Scientist: The target is a resolvase/invertase-type recombinase catalytic domain-containing protein from Paenibacillus.

Target sequence: MARWRNSLENRRQEWKKLEHAMTDTLAGRRVLRVTGPRTPRLSTPVTKTVRQEDLAAVSETFDAGLACFCLGELSKGERERFLQAWHERLAAGATVVMADRRSEGCETPIELHDLFAPLGSKLDVQVGRTFWWVRYERK

Starting minibinder sequence: MKELLVRFVEEAGRFFARHRTGGRAEVVATDEVAVVTIRFPDGDVDRIELVPFIDNGRNAFYFSIELPGVRVEAYVPDDEFQEYLRAN

Backbone model:
């Protein structure tokens, strides 16, 4: 399988492929997107966008979630609290997609698996040169 | 290189396997790839693959694992690979 070979591409090509994967994965769903200070502009259609600090004000439930560049500066406890608050606004079985920069010494495949495996099923993790990407179905 | 590849995929398999027991492992390794396949009595199969290559003049590895309900694919630079081996 050639999917992991895409991680050899330059930063711009790597990101464009991840953006296409987000769009394909989330097509036709009601998506709650969460943003942080470093979240890039994305062309992926979403239903609602909120900042991380505004999650508590969201009262409706969505069948998918998208968050890019929302975890990289958070401690382990902060990541867990963010993921819990976000998931509370998603239906059981919702598709969750995230991507972020690969931090020096922080986001090994093992660490990413450990963070996300308890949160859902059908876990798919991709770690490239520059970014990591995850998709799962929320418990 | 072969022995190091085998060691890495075996450790990764133990780490990702969520403490399942009773599996029977088959290892296929060359200087170019290591694959561990673990077959369990319930029909589940874990598969771990590591492929070395040269990236901009330095060693690097493609790592992949498939477990029931889990897929991980990763670029692993040599320094990360060496740190993992030292930690184990």
């Amino acid at each position: 399988m050639a999917r992991w070979r895409n991680s050899l591409e330059n930063r711009r090509q790597e990101w464009k492929k991840l953006e296409h994967a987000m769009t394909d994965t989330l097509a036709g769903r009601r998506v709650l997107r969460v943003t942080g200070p470093r979240t890039p502009r994305l062309s992926t259609p979403v239903t609602k966008t909120v900042r991380q600090e505004d999650l508590a004000a969201v009262s409706e439930t969505f069948d998918a979630g998208l968050a890019c560049f929302c975890l990289g500066e958070l401690s382990k406890g902060e990541r867990e609290r963010f993921l819990q608050a976000w998931h509370e606004r998603l239906a059981a079985g919702a598709t969750v997609v995230m991507a972020d920069r690969r931090s020096e010494g922080c986001e090994t495949p093992i660490e990413l698996h450990d963070l996300f495996a308890p949160l859902g099923s059908k876990l798919d993790v991709q770690v490239g040169r520059t970014f990591w990407w995850v998709r799962y179905e929320r418990k | 290189m072969k022995e190091l590849l085998v060691r890495f995929v075996e450790e990764a398999g133990r780490f990702f396997a969520r403490h399942r027991t009773g599996g029977r492992a088959e290892v296929v390794a060359t200087d170019e790839v290591a694959v561990v396949t673990i077959r369990f009595p319930d029909g589940d199969v874990d598969r771990i693959e590591l492929v070395p290559f040269i990236d901009n003049g330095r060693n690097a590895f493609y790592f992949s694992i498939e477990l029931p309900g889990v897929r991980v694919e990763a670029y692993v630079p040599d320094d990360e690979f060496q740190e993992y081996l030292r930690a184990n």

Colleague: All structures and outcomes here are computed predictions, not measurements.

Scientist: Is Asn56Val + Arg71Glu in the binder an upgrade?

Colleague: No, a large predicted downgrade. The binder's loop residue Asn56 only grazes target Arg129, while Arg71, in strand 5, makes backbone hydrogen bonds with target Leu123 and Val125. The variant has no reliable pose. Glutamate may be repelled by nearby target Asp124, but the two substitutions aren't separated.

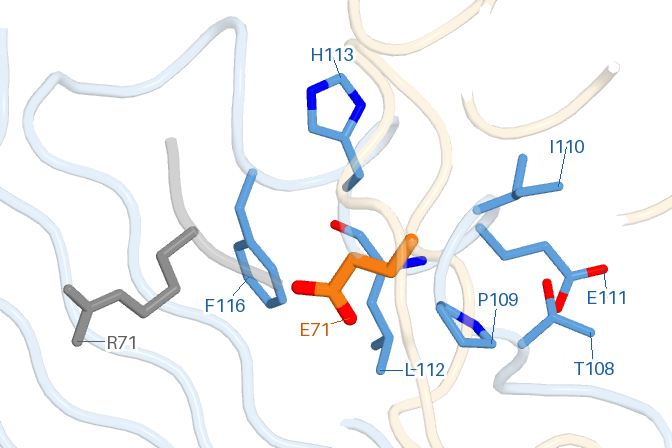
Arg71Glu overlaid on the earlier pose, with target Pro109, Ile110 and His113; the old side chain is gray, the new one orange and the target blue. Here and below, any dashes link polar atoms that lie close in one sampled model; some don't hold up in repeat predictions, and the text doesn't count them.

Scientist: Val72Ala + Tyr75Leu: keep or toss, binding-wise?

Colleague: Toss; predicted binding worsens greatly. In binder strand 5, Val72 rests on target Val125. Tyr75 lies against target Leu8, Gly128 and Arg129, with backbone hydrogen bonds to Arg102 and Val127. Both replacements are smaller and may lose packing, though the variant can't be placed confidently.

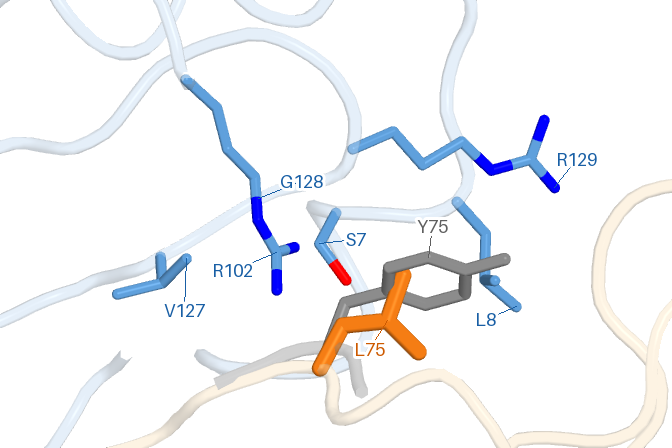
Tyr75Leu overlaid on the earlier pose, with target Leu8, Arg102 and Arg129.

Scientist: Would the binder bind better or worse after Asn56Trp + Glu73His?

Colleague: Far worse, by prediction. Binder Glu73, in strand 5, touches target Trp4 and pairs with the backbone of Val125 and Val127, whereas Asn56 is peripheral. With no dependable pose, I can't tell whether the histidine or the bulky tryptophan is responsible.

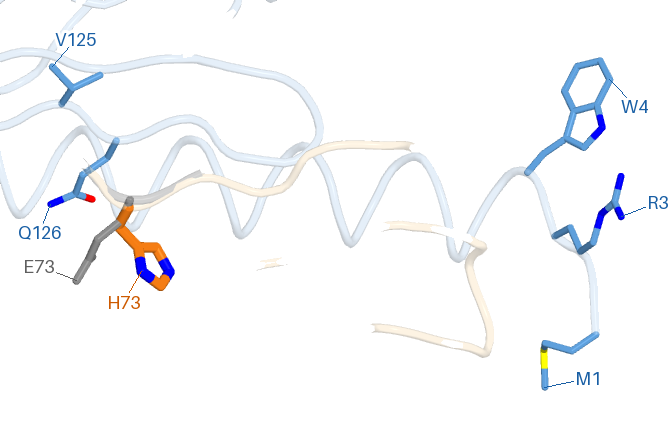
Glu73His, with target Trp4, Val125 and Gln126.

Scientist: Is Phe16Leu an upgrade?

Colleague: No, a predicted downgrade. Phe16, in binder helix 1, sits against target Ile110 and His113. Leucine's contacts are uncertain, but it may cover that patch less fully, which seems to matter in this design.

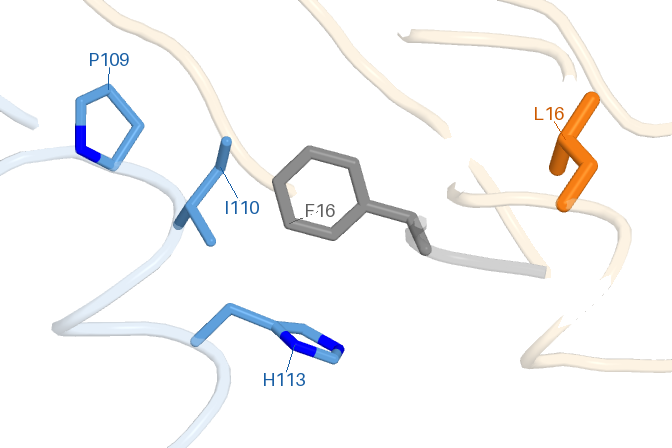
Phe16Leu overlaid on the earlier pose, with target Pro109, Ile110 and His113.

Scientist: Keep or toss Tyr75Arg?

Colleague: Toss; modelled binding is much worse, and no clear pose emerges. The binder trades an aromatic ring for a positive charge beside target Arg102 and Arg129, so both lost packing and repulsion are plausible.

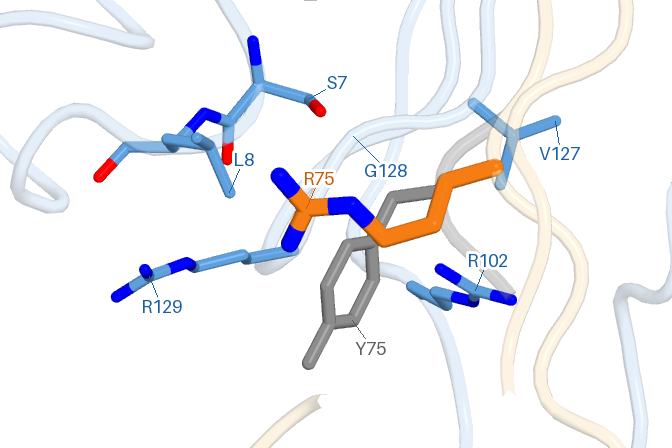
Tyr75Arg overlaid on the earlier pose, with target Arg102, Gly128 and Arg129.

Scientist: Better or worse after Arg71Val?

Colleague: Much worse, the prediction says. Valine suits strands and could in principle keep the backbone bonds to target Leu123 and Val125, yet the binder loses its defined placement. Those bonds don't explain the result; arginine's length or charge may matter near target Asp124.

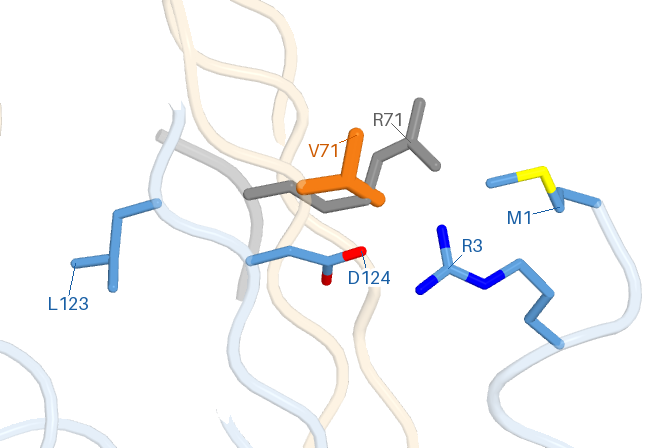
Arg71Val overlaid on the earlier pose, with target Leu123 and Asp124.

Scientist: Would Tyr75Lys + Tyr84Leu be an upgrade?

Colleague: No, a steep computed downgrade, without a trustworthy pose. Lysine puts another positive side chain by the target's arginines, and leucine replaces the ring in binder helix 2 that meets target Ile110. Either could contribute.

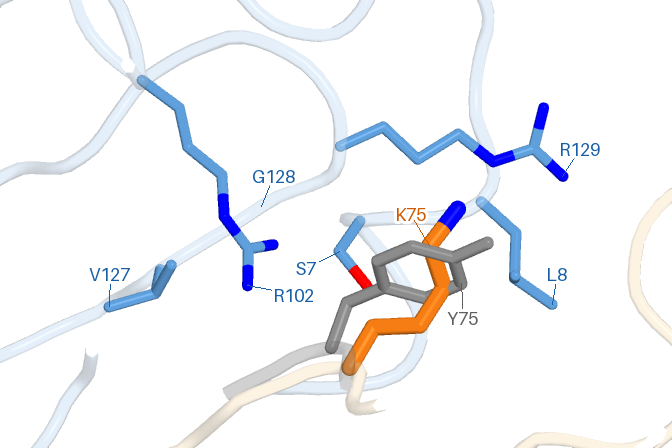
Tyr75Lys overlaid on the earlier pose, with target Arg102, Val127 and Arg129.

Scientist: Tyr75Ser: keep or toss?

Colleague: Toss; expected binding falls sharply, and the pose is unresolved. Serine is neutral and retains a hydroxyl, so repulsion can't explain every loss here. The likely common cause is removing tyrosine's ring from target Gly128 and Arg129.

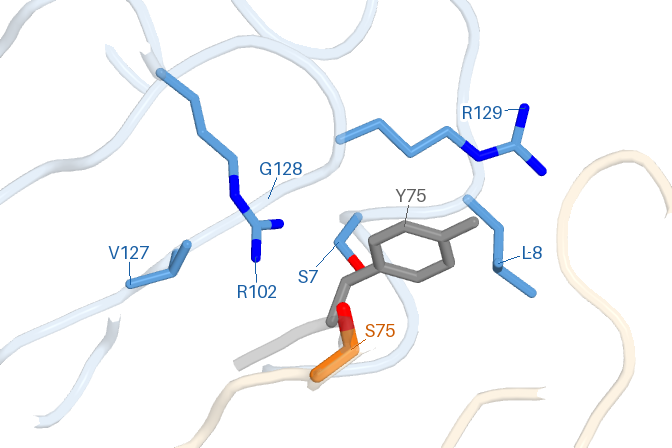
Tyr75Ser overlaid on the earlier pose, with target Leu8, Gly128 and Arg129.

Scientist: Would binding be better or worse with Phe16Ile + Pro77Trp?

Colleague: Worse, as modelled. Binder Ile16 doesn't maintain phenylalanine's contacts with target Ile110 and His113. In binder strand 5, Pro77 skims target Arg102, and tryptophan merely brushes Arg102 and Arg129, apparently adding little. The starting sequence remains the best design so far.

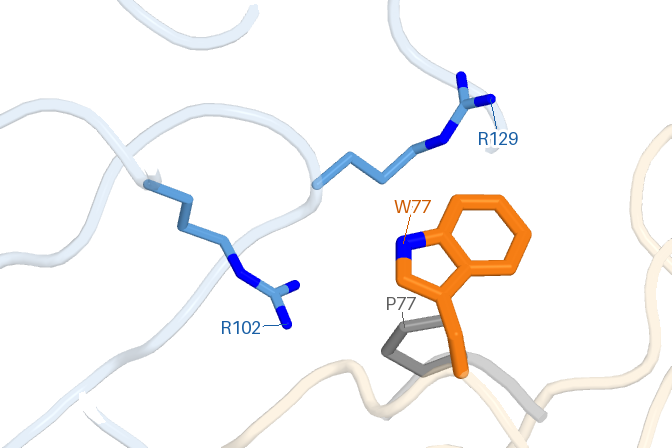
Pro77Trp, with target Arg102 and Arg129.

Scientist: Is Glu73Arg an upgrade?

Colleague: Yes, a large predicted upgrade. The binder residue gives up target Trp4 but keeps its backbone bonds to Val125 and Val127, adding a salt bridge with Asp124 and packing against Gln126. A positive side chain probably suits that acidic neighbor better than a negative one. This becomes the best design so far.

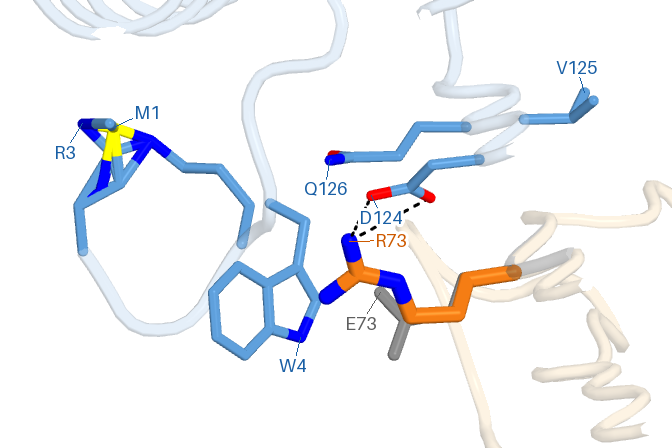
Glu73Arg, with target Trp4, Asp124 and Gln126.

Scientist: On top of that, Phe15His + Tyr62Asn: keep or toss?

Colleague: Keep; predicted binding improves greatly. In binder helix 1, Phe15 touches target Ile110 and Asp114; histidine preserves both contacts and hydrogen-bonds to Asp114. Position 62, in strand 4, has no persistent target contact just before or after the change. Elsewhere, binder Arg18 gains a salt bridge with Asp114, and binder Phe63 reaches Ile110. A polar ring seems suited to this mixed patch, but neither substitution is tested alone. Both carry forward.

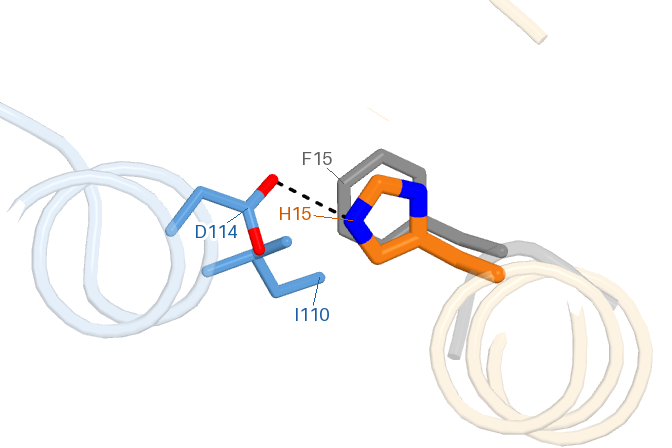
Phe15His, with target Ile110 and Asp114.

Scientist: Better or worse after Asp55Glu + Arg73Pro?

Colleague: Far worse in the prediction, with no settled pose. Proline lacks the backbone NH used in strand pairing, so it probably disrupts the binder's bonding along target Val125 and Val127. Lengthening Asp55, in binder strand 3, could also disturb its salt bridge with target Arg129.

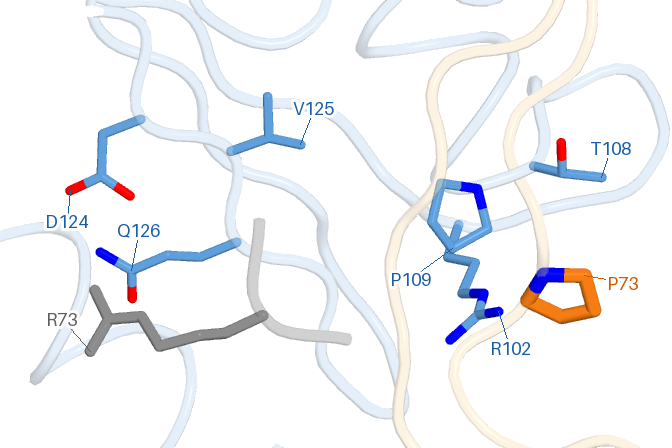
Arg73Pro overlaid on the earlier pose, with target Asp124, Val125 and Gln126.

Scientist: Is Tyr84Phe an upgrade?

Colleague: No, more of a predicted sidegrade. Either ring leans on target Ile110, suggesting the hydroxyl contributes little. The binder keeps Tyr84.

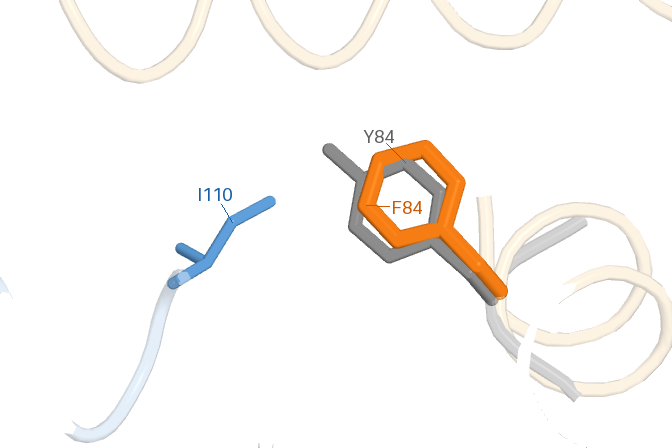
Tyr84Phe, with target Ile110.

Scientist: Keep or toss Ala12Ile + Phe16Val?

Colleague: Either; computed binding is about the same. In binder helix 1, Ile12 packs against target Ile110, which alanine hardly reaches, while Val16 only grazes Ile110 and His113. Binder Arg18 loses its salt bridge, and Phe63 and Tyr84 lose contact with Ile110. The gain may offset the losses, but the pair isn't carried forward.

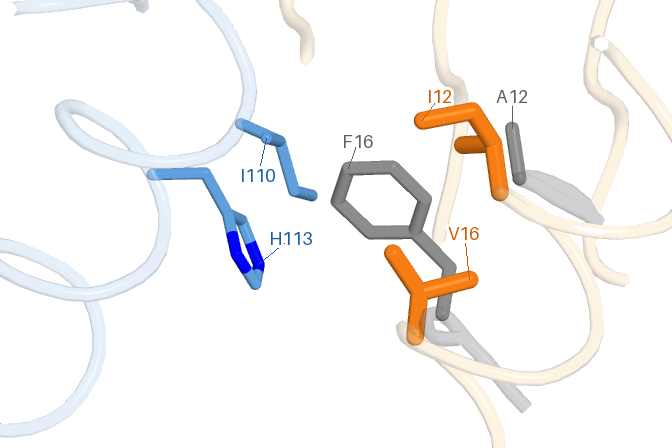
Ala12Ile + Phe16Val, with target Ile110 and His113.

Scientist: Would it bind better or worse after Phe16Met?

Colleague: Neither, it's expected to be similar. Methionine keeps target His113 but loses Ile110, while binder Val70 picks up His113, perhaps compensating. Phe16 stays.

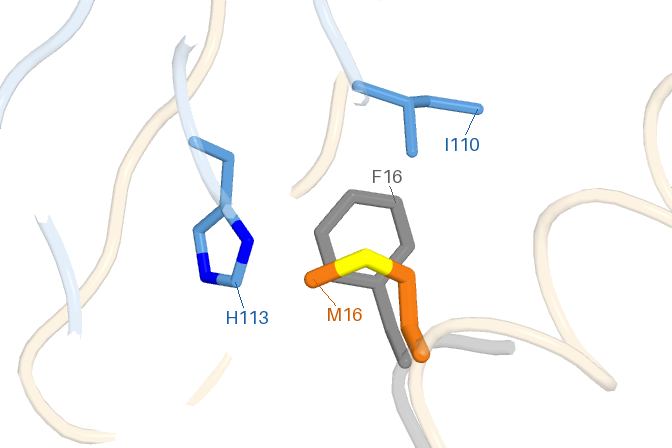
Phe16Met, with target Ile110 and His113.

Scientist: Is Phe16Leu + Tyr84Phe an upgrade?

Colleague: No, a sidegrade by prediction, and it isn't adopted. Binder Leu16 retains only target His113, Phe84 still meets target Ile110, and binder Val72 loses His113. Phe16Leu hurts the starting design, so the improved interface may depend less on that ring.

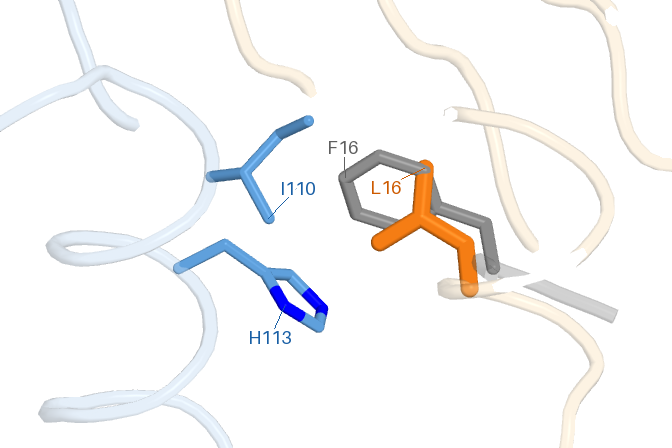
Phe16Leu, with target Ile110 and His113.

Scientist: Which design is best overall?

Colleague: The variant with Phe15His + Tyr62Asn + Glu73Arg, predicted to be far better than the start, with a confidently modelled interface.

Its sequence: MKELLVRFVEEAGRHFARHRTGGRAEVVATDEVAVVTIRFPDGDVDRIELVPFIDNGRNAFNFSIELPGVRVRAYVPDDEFQEYLRAN

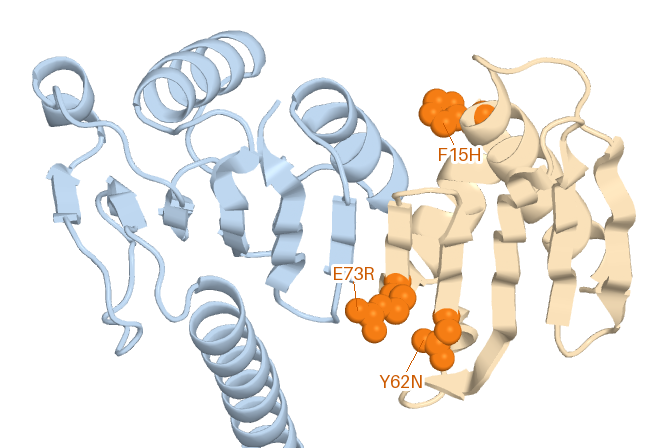
The whole final complex, target pale blue and binder pale orange, with Phe15His, Tyr62Asn and Glu73Arg as orange spheres.

Scientist: What does this target want from a binder?

Colleague: The predictions favor backbone pairing between binder residues 69 to 75 and the target stretch from Lys122 to Val127. They favor arginine at binder positions 71 and 73: in the best design, Arg71 holds the salt bridge to target Asp124, while Arg73 lies against Gln126. Binder Tyr75 covers target Gly128 and Arg129, and the binder's acidic Asp55 and Glu80 pair with target Arg129 and Arg102, respectively.

Around target Pro109, Ile110 and His113, they favor hydrophobic packing from binder positions 16, 63 and 84, with some latitude at 16 and 84 in the improved design. Next to that patch, binder His15 and Arg18 give target Asp114 polar partners. They argue against replacing Tyr75 or Arg71 and, less directly, against proline within the paired stretch.